Engineer: The target is an internal head protein from Tevenvirinae phages, or possibly one domain of it.

Target sequence: MKTYNEFINEAKREMSGKELEAGARAGVEAIESDLAKAFGRVSRVLNQRDVDVNGTRVSINYDPTKGTYYMMVGKDYHKGIKKDKLISKIQDLTK

Starting minibinder: SEDEEDDAGVVLDDEEFAEGMSFVIDLNDALRRGSSAATLKRQIKKILSRIRGRPVSDSYVSDILKDALKSPEKQDEMASSMQARMLALKSRAN

The two are predicted to dock like this:
């Protein structure tokens, strides 16, 4: 049985590398069909999804500590993207 | 086994994280091009040294490269692990 202090400390602990990998994978799985509907072929990797939009490679990842997406558009880094804004952000950056 | 506290105290800001992600892109491109083992080891070493906050041994890098060259799936596992580790180090800054 957990003490109050153990419960509080468990709720505040940092995510481990394995927890980050699992969360990142779940996040990109959650948007895979949206990406496919908007951009067609989606290349799958473990924690990342790649699409080619107007000749630009976009690599999409999920940050489970923030609950937001981040991505590399070419080599340009973009973070803090909410799920419902992801498609429009990609479209804006790849015109 | 390996050093238990390799990444203790390491923190990445947004610029360092973005640069690290760019290094992973470069590594993946070098793998696709079939770059030399020396080039691939240098690129892996650069990424891992950032994660540890200190140099890594050549034998450790060689073992990681040997495993990654077994298959494209192993290459994906390596890249994903590097990305997740850098994200963890970035999250400490918050």

What is the site like?

Analyst: Binder helices 2 and 5 lie against a surface where the target's strands present Y70, M72 and Y77, with positively charged R57 and K79 nearby. All structures and binding effects here, however believable, are computed rather than measured.

Engineer: Rate M21Q/V24L, in helix 2, as a modification to binding.

Analyst: Beneficial, most likely, so it becomes the incumbent, the design that further mutations build on. Q21 keeps methionine's contacts with target Y70 and M72, while L24 grazes target L46. The pose shifts, bringing binder N28 and A79 against L46 but costing hydrogen bonds elsewhere. Neither mutation can take sole credit.

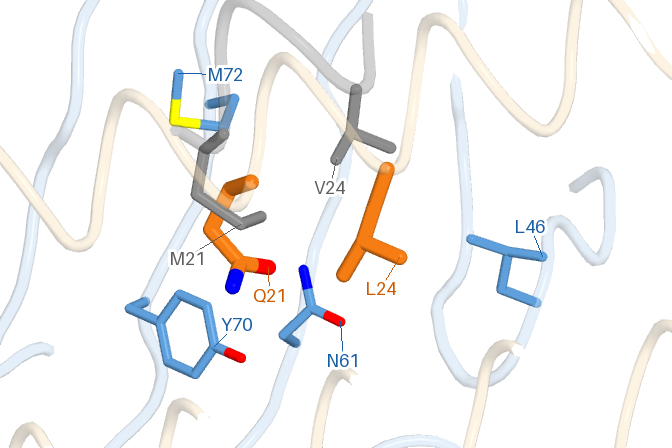
M21Q/V24L near target L46, N61, Y70 and M72, with old side chains gray, new ones orange and target residues blue. In every panel, a dashed line is a polar contact in that particular model; the text follows the consensus of the predictions, so the two can differ.

Engineer: Suppose someone swaps in K90H, in helix 5. Is that an upgrade?

Analyst: Yes, a predicted upgrade, and it is kept. The lysine sits near target K66, a like charge, whereas histidine hydrogen-bonds to target Y77. Less repulsion and the new bond may both help.

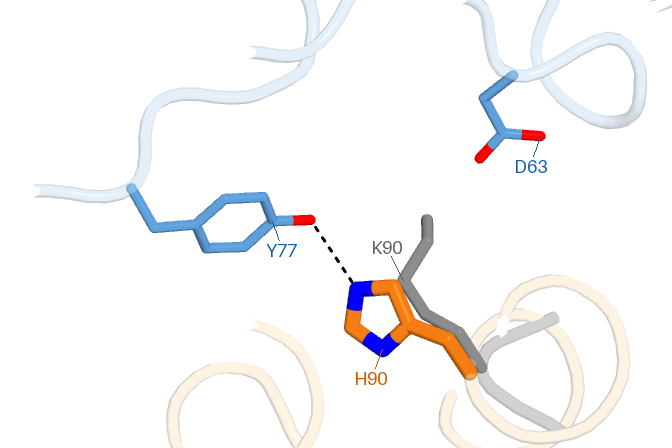
K90H with target D63 and Y77.

Engineer: What's the likely effect of F17I, in helix 2?

Analyst: Likely a large loss in binding. F17 nestles against target Y70 and Y77, and with isoleucine the binder cannot be placed reliably. Those tyrosines may need an aromatic partner.

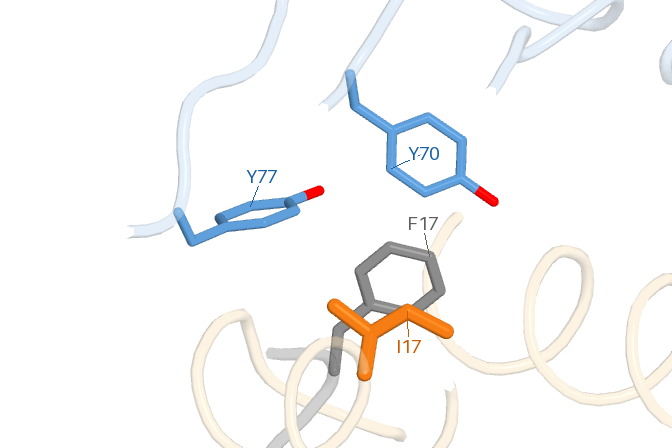
F17I with target Y70 and Y77.

Engineer: Would N28I/N94E bind any differently from the incumbent?

Analyst: Yes, more weakly, by prediction. I28 in helix 2 still meets target V45 and L46, and E94 in a loop only skims target K66 and K79. Elsewhere, binder D76 loses its salt bridge to target R25, and S80 its hydrogen bond to target N47. Either mutation could be responsible.

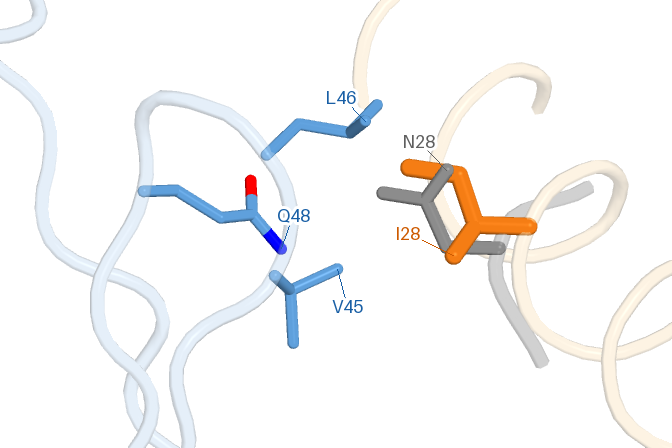
N28I with target V45, L46 and Q48.

Engineer: Would you expect D29Q, in helix 2, to destabilise the complex?

Analyst: Yes, it is likely much destabilised. D29 forms a salt bridge with target R57; neutral glutamine hardly reaches it, and the pose moves. The charge pair probably anchors this helix.

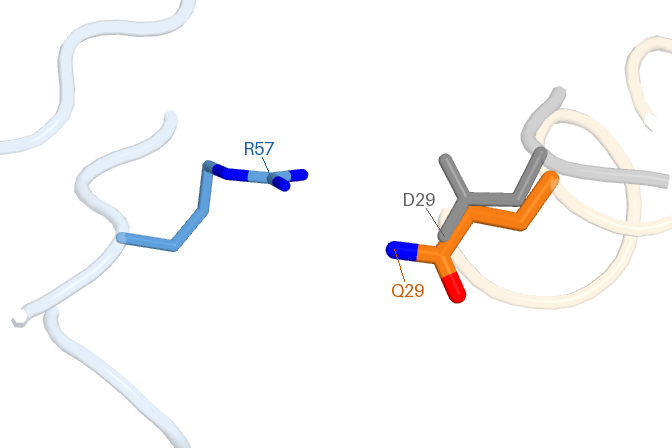
D29Q with target R57.

Engineer: Would the D14E/H90M variant bind less well than the incumbent?

Analyst: Yes, far less well, as modelled. In helix 2, E14 preserves aspartate's salt bridge to target K79, but M90 gives up the hydrogen bond to target Y77 and finds no lasting partner. That points toward H90M, though neither mutation is isolated.

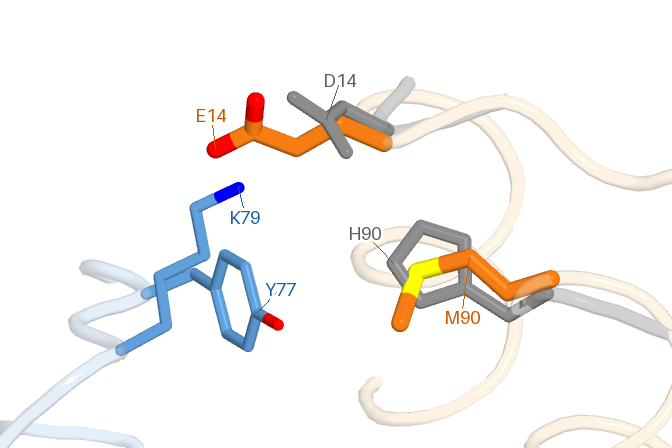
D14E/H90M with target Y77 and K79, the old binder overlaid on the new pose.

Engineer: How do you rate F17S for binding?

Analyst: Very harmful, most likely. Small, polar serine replaces the ring lying against target Y70 and Y77, and no dependable pose emerges, presumably because that packing is gone.

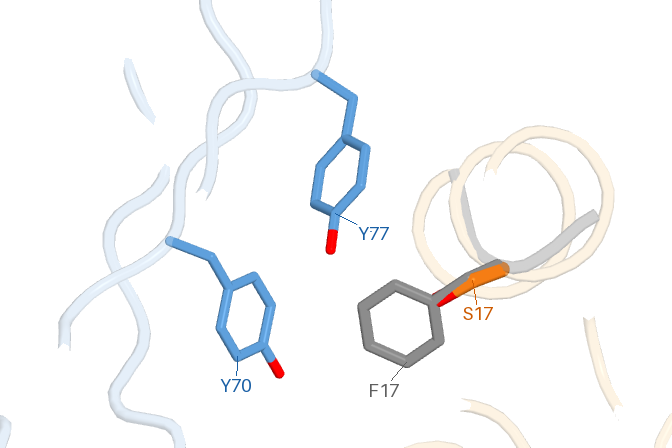
F17S overlaid on the earlier pose, with target Y70 and Y77.

Engineer: Suppose Q83V goes into helix 5. Would that be an upgrade?

Analyst: No, a predicted downgrade. Q83 hydrogen-bonds to target N61 and Y70. Valine's side chain cannot, and merely brushes target N47 and Y70, suggesting this spot needs a polar group.

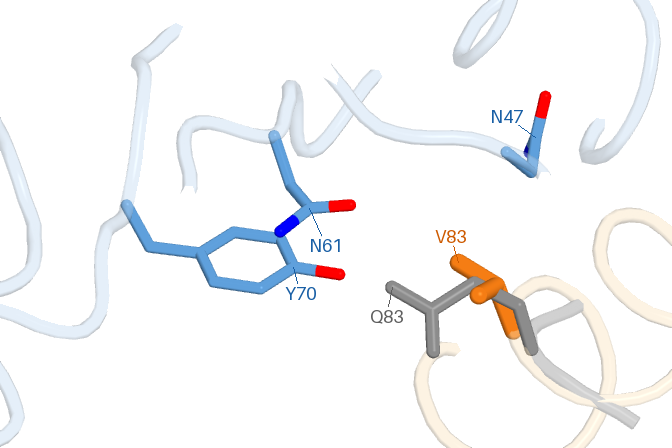
Q83V with target N47, N61 and Y70.

Engineer: What is D14F/Q83T likely to do?

Analyst: Likely weaken binding greatly. It removes both the charge paired with target K79 and the amide bonded to target N61 and Y70. With no trustworthy pose, the contacts cannot show which matters more.

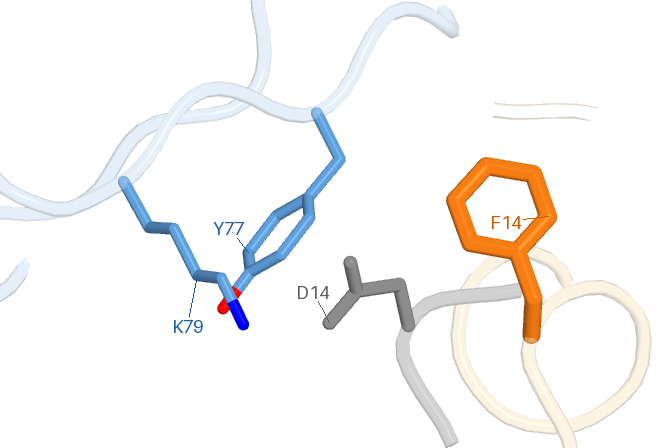
D14F with target Y77 and K79.

Engineer: Would A88K, in helix 5, leave the design binding any differently?

Analyst: Yes, it is expected to bind more strongly, and becomes the incumbent. Alanine scarcely reaches target L20, while lysine lies against both L20 and target E14. Its length, and perhaps its charge near the glutamate, seem to suit this edge. Binder Q21 also gains a hydrogen bond to target Y70.

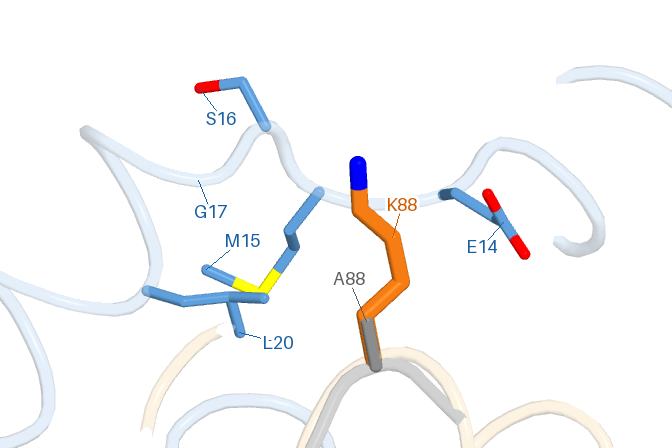
A88K with target E14, M15, S16, G17 and L20.

Engineer: Should we expect Q83N to destabilise the complex?

Analyst: No, the complex is likely stabilised, and the mutation carries forward. The shorter amide keeps the hydrogen bond to target Y70 but drops the one to N61. Binder N28 trades contact with target V45 for a bond to Q48, and binder Q75 meets target L46, so the benefit may be indirect.

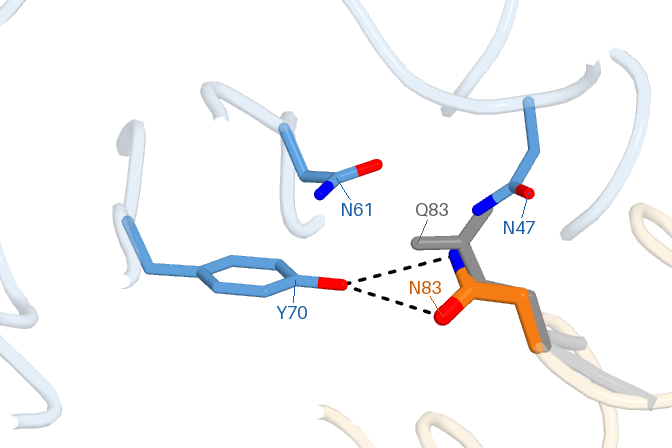
Q83N with target N47, N61 and Y70.

Engineer: Would the N94S variant bind less well?

Analyst: No, it is predicted to bind about as well, so the incumbent stays. This terminal residue goes from grazing target K66 to having no consistent contact, and probably contributes little.

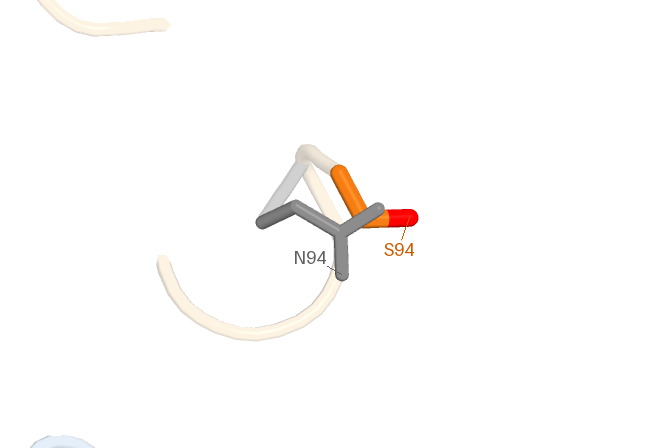
N94S, with no target residue close enough to draw.

Engineer: Rate F17A as a change to binding.

Analyst: Strongly harmful, most likely. Alanine loses the contacts with target Y70 and Y77, the binder repositions, and its Q21 and I25 leave target M72. The ring appears to help seat helix 2.

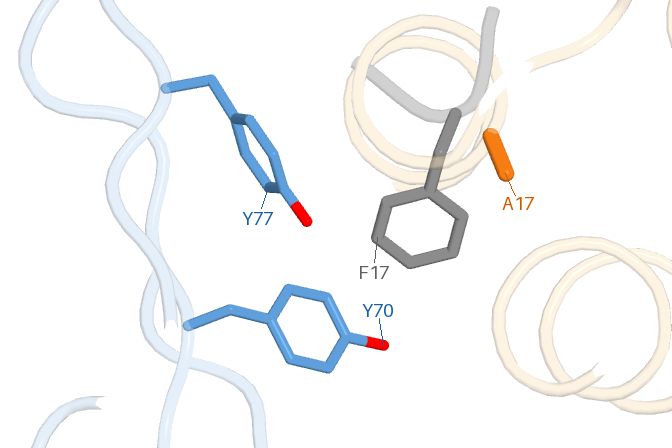
F17A with target Y70 and Y77.

Engineer: Suppose someone swaps in Q21M/L24V. An upgrade?

Analyst: No, a large predicted downgrade. These are the starting residues: methionine touches target Y70, M72 and Y77 but lacks glutamine's hydrogen bond to Y70, and valine loses leucine's light contact with target N47 and Q48. The pose shifts, and binder N28 loses its hold on target L46 and N47. The pair seems to influence how the helix sits.

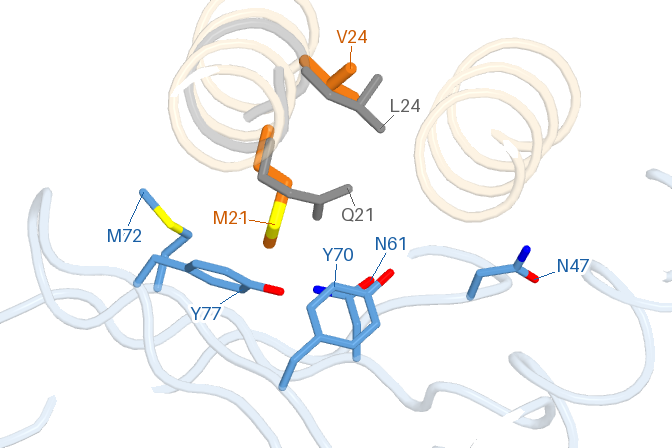
Q21M/L24V with target N47, N61, Y70, M72 and Y77.

Engineer: What's the likely effect of S22N, in helix 2?

Analyst: Likely no real change, and it is not kept. Serine skims target M72 and K75, while asparagine rests against K75 and hydrogen-bonds to its backbone. The contacts don't explain why that brings no gain.

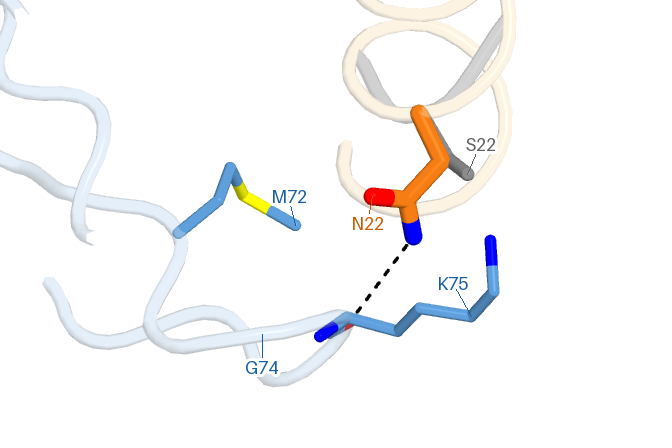
S22N with target M72, G74 and K75.

Engineer: Would I25N, also in helix 2, bind differently from the incumbent?

Analyst: Yes, far more weakly, as computed. Isoleucine fits against target S59 and M72; asparagine instead contacts target R57 and hydrogen-bonds to Q48. Binder Q21 also loses its bond to target Y70. A new polar contact apparently cannot replace hydrophobic cover for M72.

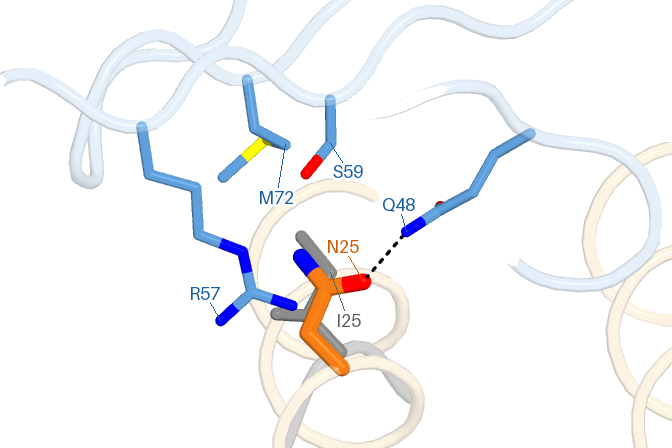
I25N with target Q48, R57, S59 and M72.

Engineer: Would you expect D76E/R92I, in helix 5, to destabilise the complex?

Analyst: Yes, it is likely destabilised. E76 retains the salt bridge to target R25, but I92 forfeits arginine's bridge to target E14. That loss is a plausible cause, although the mutations come together and hydrogen bonds also vanish elsewhere.

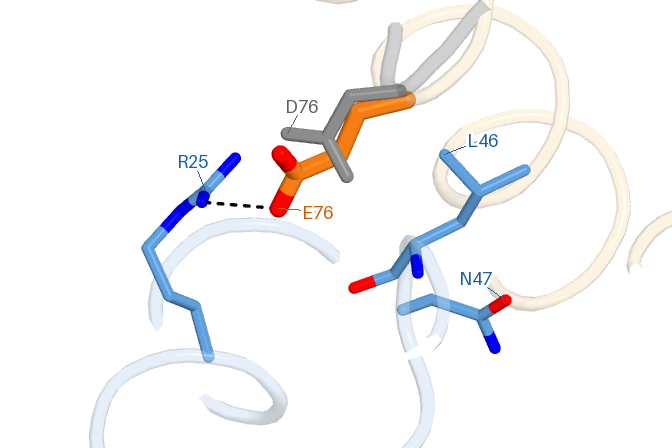
D76E with target R25, L46 and N47.

Engineer: Would the F17I/S22G variant bind less well?

Analyst: Yes, much less well, by prediction, with no reliable placement on the target. The ring against target Y70 and Y77 is gone again. Glycine may loosen the helix, but F17I alone is already very damaging in an earlier variant.

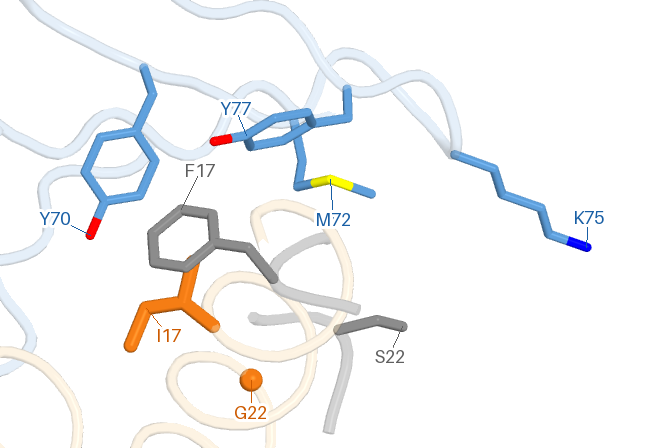
F17I/S22G with target Y70, M72, K75 and Y77.

Engineer: Which design is best overall?

Analyst: The one carrying M21Q/V24L/Q83N/A88K/K90H. It is predicted to bind far better than the start, with a confidently modelled interface.

Final sequence: SEDEEDDAGVVLDDEEFAEGQSFLIDLNDALRRGSSAATLKRQIKKILSRIRGRPVSDSYVSDILKDALKSPEKQDEMASSMNARMLKLHSRAN

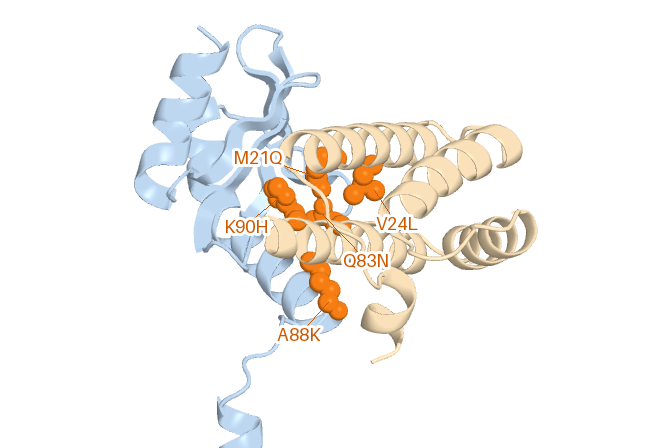
The final complex, target pale blue and binder pale orange, with side chains that differ from the start as orange spheres.

Engineer: What does this target want from a binder?

Analyst: On binder helix 2, the predictions favor aromatic F17 against target Y70 and Y77, hydrophobic I25 over target M72, and acidic D29 opposite target R57. Q21 and L24 are favored as a pair. On helix 5, they favor a short amide at 83 bonding to target Y70, a long lysine at 88 reaching target E14 and L20, and histidine at 90 bonding to target Y77.

The salt bridges from binder D14 to target K79 and binder R92 to target E14 look worth keeping, though that evidence comes from double mutations. The predictions argue against small or aliphatic replacements at 17, a polar residue at 25, neutralising 29, and valine at 83. They also suggest that an added hydrogen bond need not help, especially when it displaces hydrophobic packing.